# A minibinder against an *Acidilobus* lipoate–protein ligase

The surface that the binder covered on the *Acidilobus* lipoate–protein ligase consisted of several β-strands, the loops beside them and part of a helix. It combined a basic loop and an exposed aspartate with a patch of nonpolar side chains. The 89-residue minibinder met it mainly through its second helix and third strand.

Target sequence: MGTCEVKARKGLIRVSSEVVGGVIARVSITGDFMVIPEDKVFELEESLVNTRFDRGEVSGVVRRVLQGSSLVGCSEEDFVDAIMCSGEGDAA

Starting binder sequence: SREEMEELNEVAVEVARELEREGFITGDYRITPEEEDGIVIVHIYLEAARKLSMDDLEEILDRFLAAGREVMPPESFINNFFLKEAKNN

In silico complex, binder last:
Amino acid sequence: MGTCEVKARKGLIRVSSEVVGGVIARVSITGDFMVIPEDKVFELEESLVNTRFDRGEVSGVVRRVLQGSSLVGCSEEDFVDAIMCSGEGDAA
Amino acid sequence: SREEMEELNEVAVEVARELEREGFITGDYRITPEEEDGIVIVHIYLEAARKLSMDDLEEILDRFLAAGREVMPPESFINNFFLKEAKNN
């Protein structure tokens, strides 16, 4: 399991993840941002489970889940960066 | 520290009270702190009192961040925001 903090426009995004066999088993995302509607972050966390630990795959999930939402204080790429950073230590 | 975590929570509560008085959010807010691996996380649950513009949302975020930074360095804490949109009735 790994944890990474990246600097976004307003502050920090912190992601903790567990990657098993090249696949995201779980992920938790917190940070100095707002996503509206609020449940989209939970939906993102759920949608990332069983996603391959691959930047293209993760980026695709982030874009799909956050489509139509409002982001305050960060960008979609900030989420992708933090997610990839959090799991790099688990790549076996 | 515990003292800094408690102070951080207190300043966040003061921001919420100001936002409520100004009509941004309702009185149904909840603010709780925790500490994990040397980082203080302040969970901030808000309910919008009216439709909030992007500028309003930026203002809210800026106020919480500014208040927290008077207590702790920016790399030492995170405000974890949850904002419920205003009801349509």
């Amino acid at each position: 399991m790994g944890t990474c903090e990246v600097k976004a426009r307003k502050g920090l995004i912190r992601v903790s993840s567990e990657v098993v066999g090249g696949v995201i088993a779980r992920v938790s995302i917190t940070g100095d941002f707002m996503v509206i509607p609020e449940d989209k972050v939970f939906e993102l966390e759920e949608s990332l489970v069983n996603t391959r630990f691959d930047r293209g795959e993760v980026s695709g999930v982030v874009r799909r889940v956050l489509q139509g939402s409002s982001l305050v204080g960060c960008s979609e790429e900030d989420f992708v960066d933090a997610i990839m950073c959090s799991g790099e230590g688990d790549a076996a | 520290s515990r003292e800094e975590m408690e102070e951080l929570n207190e300043v966040a509560v003061e921001v919420a009270r100001e936002l409520e008085r100004e009509g941004f959010i309702t009185g149904d807010y909840r603010i709780t702190p925790e500490e994990e691996d040397g980082i203080v996380i302040v969970h901030i649950y808000l309910e919008a009192a009216r439709k909030l513009s992007m500028d309003d949302l930026e203002e809210i975020l800026d106020r919480f961040l500014a208040a927290g930074r008077e207590v702790m360095p920016p790399e030492s804490f995170i405000n974890n925001f949850f904002l419920k949109e205003a009801k349509n009735n």

All structures and binding effects described here were computed, and none was measured. Each mutant of the binder was compared with the template, the best design up to that point.

## The basic loop and the target's Asp32

Arginine in place of Leu65, in the binder's second helix, was predicted to be deleterious. Leucine had rested against the target's Lys10 and Asp32, whereas arginine left Lys10 and formed a salt bridge with Asp32. The binder's Glu58 and Arg69 also lost their polar links to Lys10, suggesting that the new charge pair did not repay the disturbance to the basic loop.

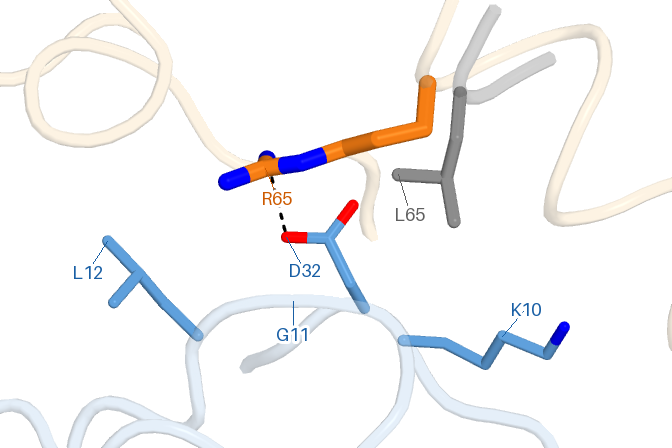
Arginine (orange) in place of Leu65 (gray), with the target's Lys10, Gly11, Leu12 and Asp32 in blue. These views use one predicted model apiece and draw its polar contacts as dashes; the text counts only contacts that most of the models share.

With methionine in place of Asn79, in the third strand, the binder was predicted to bind more tightly, and this mutant became the template. Both residues made a backbone hydrogen bond to the target's Asp32, so the contacts did not explain the gain. Methionine's greater compatibility with β-strands may have contributed.

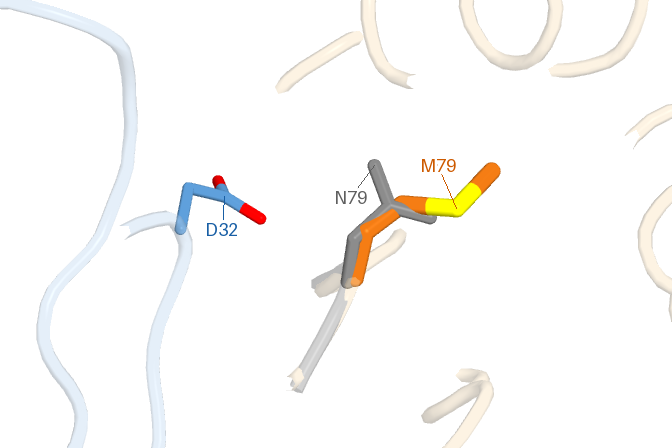
Methionine in place of Asn79, beside the target's Asp32.

Tryptophan in place of Glu58, in the second helix, came out far behind in the prediction. Glutamate had formed salt bridges with the target's Arg9 and Lys10. The indole lay against the target's Lys10, Val72 and Gly73, but nonpolar contact was apparently a poor substitute for complementary charge.

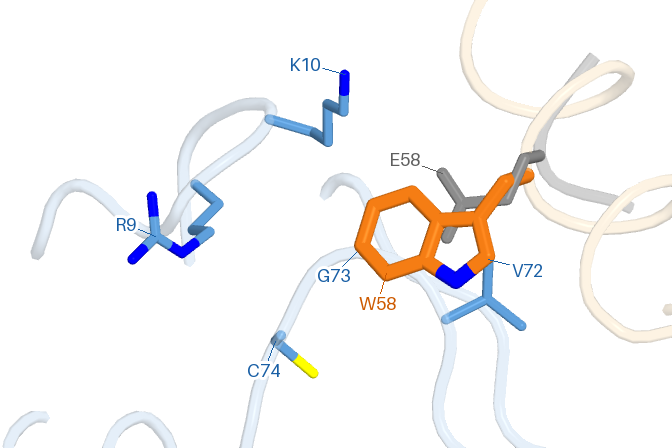
Tryptophan in place of Glu58, with the target's Arg9, Lys10, Val72 and Gly73.

A mutant carrying phenylalanine in place of Leu65, arginine in place of Phe82 and leucine in place of Glu85 was predicted to bind much more weakly. Phe65 added contact with the target's Gly11, and Leu85, in the terminal loop, stayed on the target's Ile36. In the third strand, Arg82 left the target's Phe42 for Val41. Losing this aromatic packing was a plausible cost, although no mutation could be blamed individually.

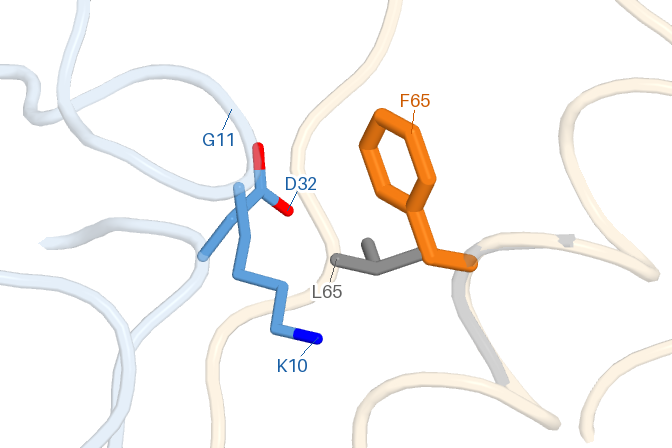
Phenylalanine in place of Leu65, with the target's Lys10, Gly11 and Asp32.

## The third strand and its flanking loops

Together, tyrosine in place of Asn80, isoleucine in place of Lys84 and lysine in place of Glu85 were predicted to be strongly deleterious. In the template, Asn80 had touched the target's Thr30 and hydrogen-bonded to the backbone of its Gly31. The mutant could not be placed reliably on the target, so its new contacts remained unknown.

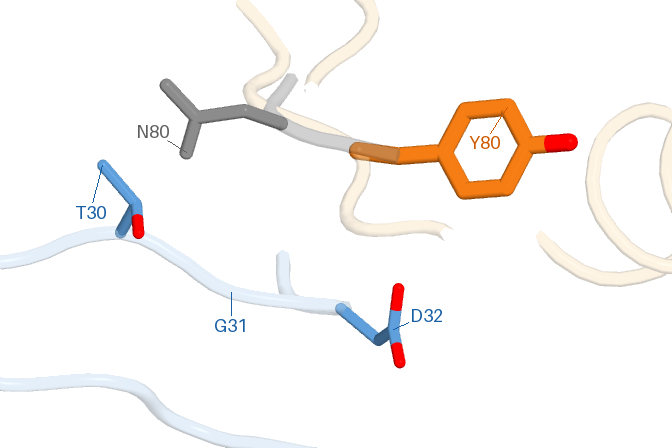
Tyrosine in place of Asn80, with the target's Thr30, Gly31 and Asp32.

Weaker binding was predicted for arginine in place of Pro74, phenylalanine in place of Leu83 and phenylalanine in place of Glu85. From its loop, Arg74 hydrogen-bonded to the backbone of the target's Lys10 but approached the like charge of its Lys7. Phe83 kept leucine's contact with the target's Met34 and lost that with Ile36, which Phe85 still touched. Either repulsion or poorer packing could have been responsible.

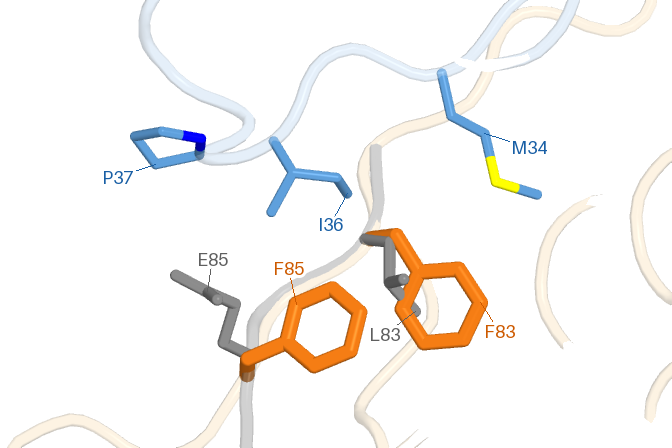
Phenylalanines in place of Leu83 and Glu85, with the target's Met34, Ile36 and Pro37.

The combination of histidine in place of Leu65, alanine in place of Met79 and tyrosine in place of Leu83 fell far behind in the prediction. Ala79 retained its backbone hydrogen bond, while Tyr83 preserved its packing and gained a backbone hydrogen bond to the target's Glu38. His65 bonded to the backbone of the target's Lys10 but no longer touched Asp32. That loss or the removal of methionine may have outweighed the added bonds.

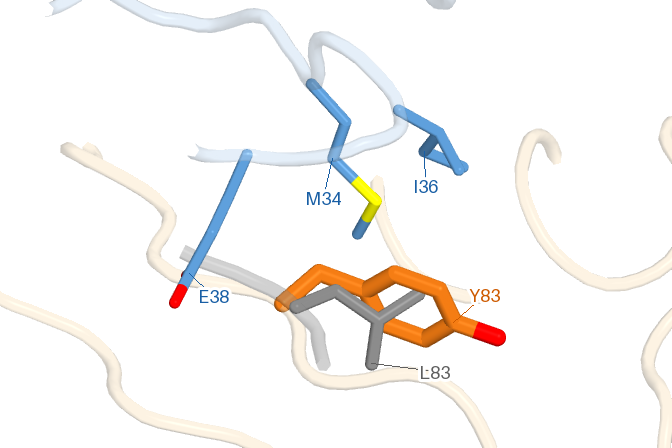
Tyrosine in place of Leu83, with the target's Met34, Ile36 and Glu38.

Phenylalanine in place of Met79, isoleucine in place of Phe82 and valine in place of Lys84 were jointly predicted to be neutral, and the template was retained. Phe79 kept the backbone bond to the target's Asp32, Ile82 still reached its Phe42, and both Ile82 and Val84 lay against its Glu38. The strand seemed to tolerate these nonpolar replacements.

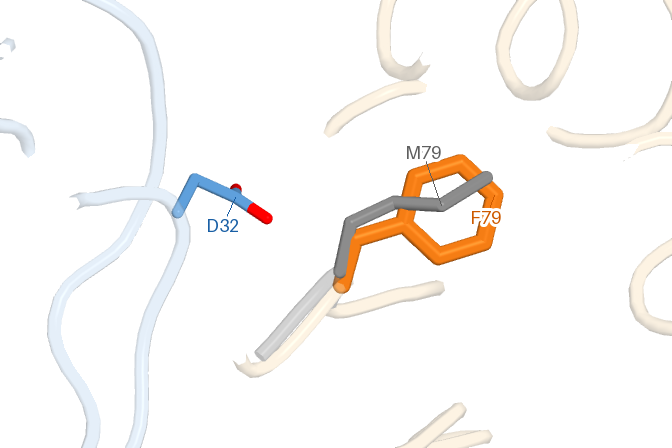
Phenylalanine in place of Met79, beside the target's Asp32.

Tyrosine in place of Phe82 came out level in the prediction and was not carried forward. Either ring rested on the target's Phe42, and the hydroxyl found no evident partner.

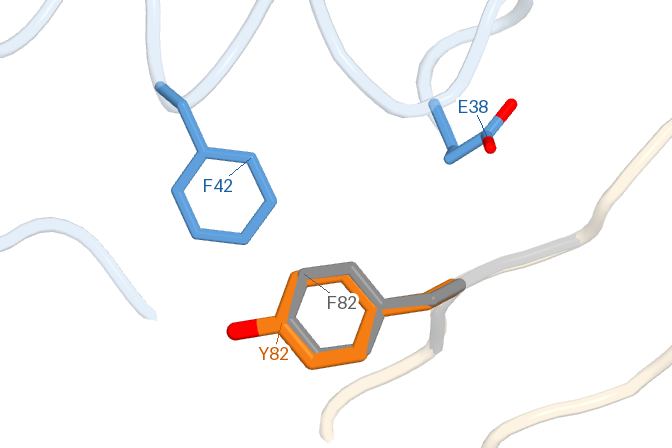
Tyrosine in place of Phe82, with the target's Glu38 and Phe42.

With glycine in place of Pro73, asparagine in place of Met79 and arginine in place of Phe82, the binder was predicted to bind more weakly. Loop position 73 made no lasting contact in either form. Asn79 added hydrogen bonds to the target's Gly31 and Asp32, but the binder's Asn80 lost its own bond, and Arg82 again failed to engage the target's Phe42. Reversing the earlier gain at position 79 probably shared the cost with the other mutations.

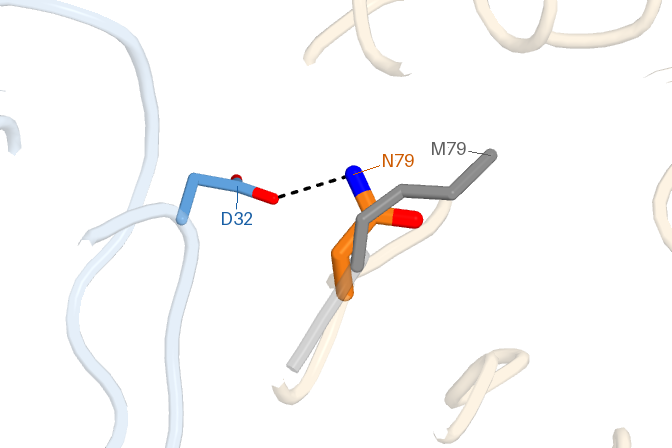
Asparagine in place of Met79, beside the target's Asp32.

Tryptophan in place of Asn80 was predicted to be deleterious. The large ring spread over the target's Ile29, Thr30, Phe33 and Phe42, yet gave up the hydrogen bond to the backbone of Gly31. The binder's Ile60 also parted from the target's Met34. A small polar side chain appeared to suit this site better than a broad aromatic one.

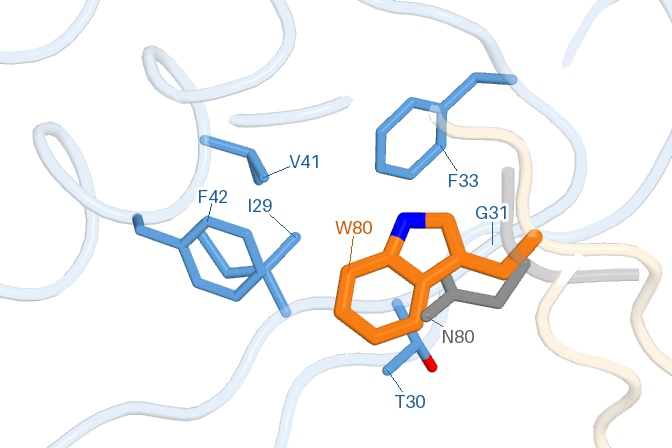
Tryptophan in place of Asn80, with the target's Ile29, Thr30, Gly31, Phe33 and Phe42.

Lysine in place of Glu85 left predicted binding about the same and was not retained. Glutamate had leaned on the target's Ile36, which lysine only grazed. This tolerance of charge reversal suggested that the earlier triple mutant containing Lys85 had suffered mainly from its other mutations.

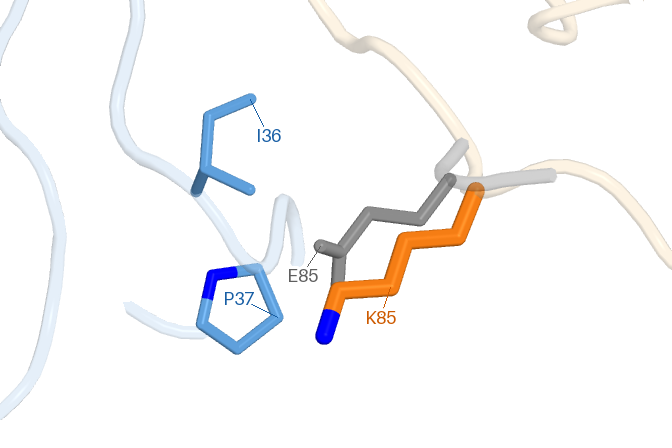
Lysine in place of Glu85, with the target's Ile36 and Pro37.

## The target's Arg14 and the nonpolar patch

A mutant with aspartate in place of Glu36, tyrosine in place of Leu57 and leucine in place of Phe82 came out ahead in the prediction and became the template. In the binder's first strand, Asp36 formed a salt bridge and a backbone hydrogen bond with the target's Arg14, which glutamate had only brushed, while the binder's Asp37 lost its bridge to that arginine. Tyr57, in the second helix, added the target's Met34 to existing contacts with Ile36 and Val72. Leu82 lay against the target's Glu38 and Phe42. The individual contributions could not be separated.

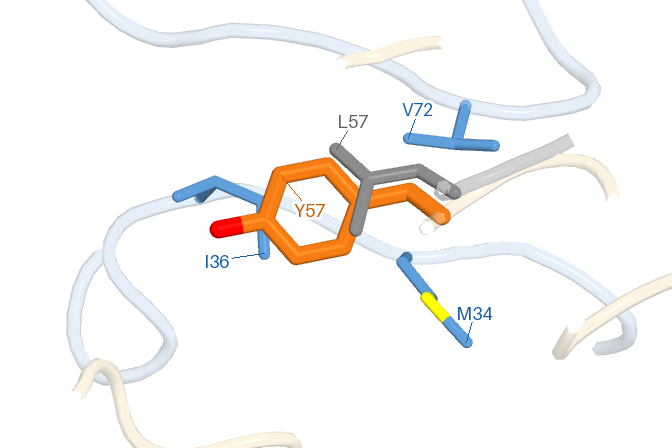
Tyrosine in place of Leu57, with the target's Met34, Ile36 and Val72.

Histidine in place of Phe77, in the third strand, was predicted to be neutral, leaving the template unchanged. Both rings merely skimmed the target's Leu12 and Asp32, consistent with a peripheral role.

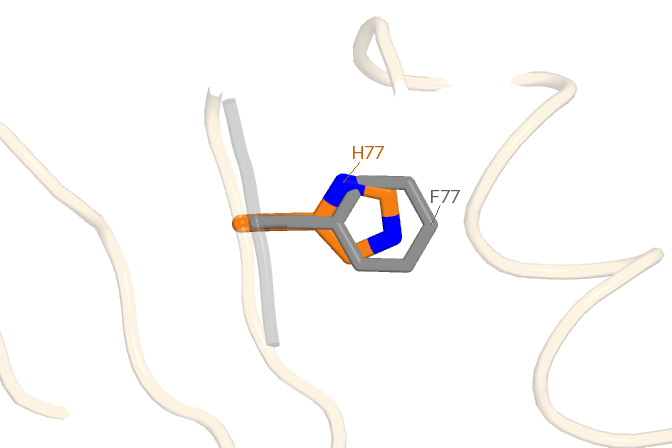
Histidine in place of Phe77, with no target residue near enough to be drawn.

Much weaker binding was predicted with tyrosine in place of the neighbouring Ile78. Isoleucine had fitted against the target's Leu12, Arg14 and Gly31, whereas tyrosine lost Leu12. The binder's Asp36 and Asn80 also lost hydrogen bonds, suggesting that the longer ring disturbed the surrounding interface.

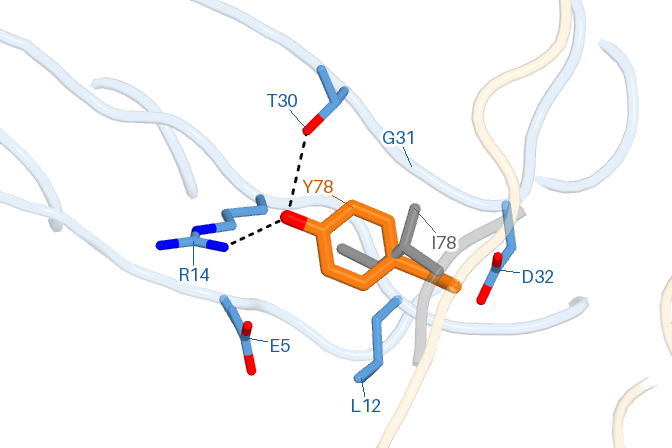
Tyrosine in place of Ile78, with target residues including Leu12, Arg14 and Gly31.

Glutamate in place of Tyr57 came out behind in the prediction. It still touched the target's Ile36 but no longer reached Met34 or Val72. A carboxylate was probably ill suited to this nonpolar patch, which both leucine and tyrosine had covered more fully.

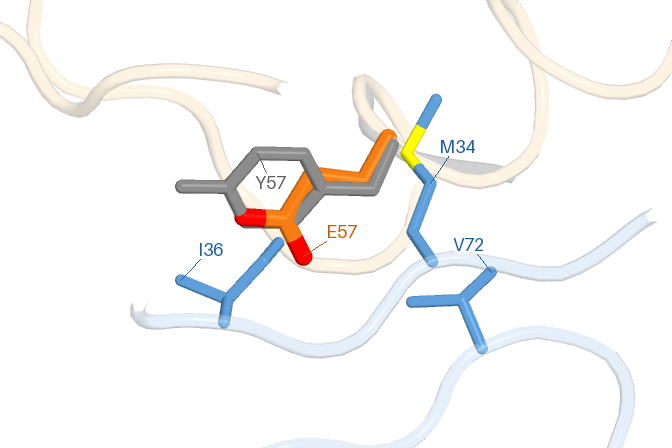
Glutamate in place of Tyr57, with the target's Met34, Ile36 and Val72.

Isoleucine in place of Phe81, in the third strand, was predicted to be beneficial and was kept. Both side chains met the target's Met34. Elsewhere, the binder's Leu61 gained contact with the target's Asp32, and its Tyr57 withdrew from Met34. These shifts offered no clear explanation, although β-branched residues generally suit strands.

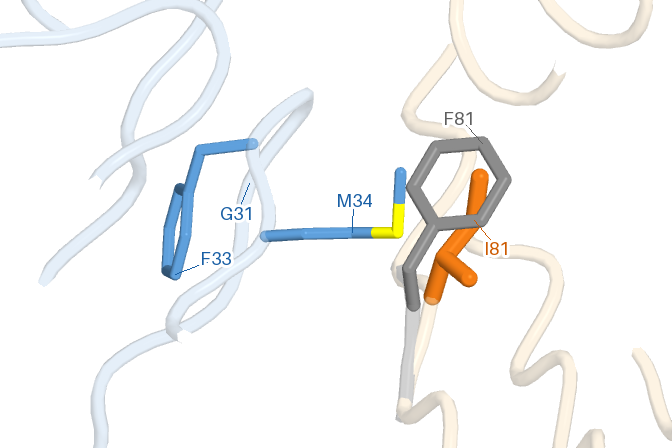
Isoleucine in place of Phe81, with the target's Gly31, Phe33 and Met34.

## The interface as a whole

This last mutant was the best design overall. It carried Asp36, Tyr57, Met79, Ile81 and Leu82 and came out far ahead of the starting binder in the prediction, with a confidently modelled interface.

Final binder sequence: SREEMEELNEVAVEVARELEREGFITGDYRITPEEDDGIVIVHIYLEAARKLSMDDYEEILDRFLAAGREVMPPESFIMNILLKEAKNN

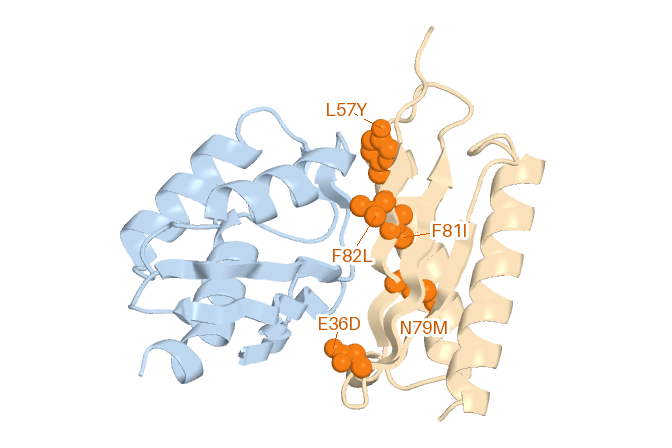
The final complex, with the target in pale blue, the binder in pale orange and the side chains that differ from the start as orange spheres.

The predictions favored acidic binder residues opposite the target's basic ones: Glu58 against Arg9 and Lys10, supported by the unvaried Asp62, and Asp36 against Arg14, although Asp36 was introduced only in combination. Along the binder's helix they favored leucine at position 65 and a largely nonpolar side chain at 57, over the target's Ile36 and Val72. In the third strand they favored isoleucine at 78 and 81, methionine at 79, a hydrogen-bonding asparagine at 80, and an aliphatic or aromatic residue at 82 that reached the target's Phe42. Binder positions 77 and 85 each tolerated a change of character.

The mutations to avoid, on these predictions, were bulky aromatics at binder positions 58, 78 and 80, glutamate at 57 and arginine at 65. Arginine at 82 and rings at 65 or 83 were also suspect, though seen only alongside other mutations. Added contacts seldom improved predicted binding when they came at the expense of a well-fitted side chain or the salt bridges to the basic loop.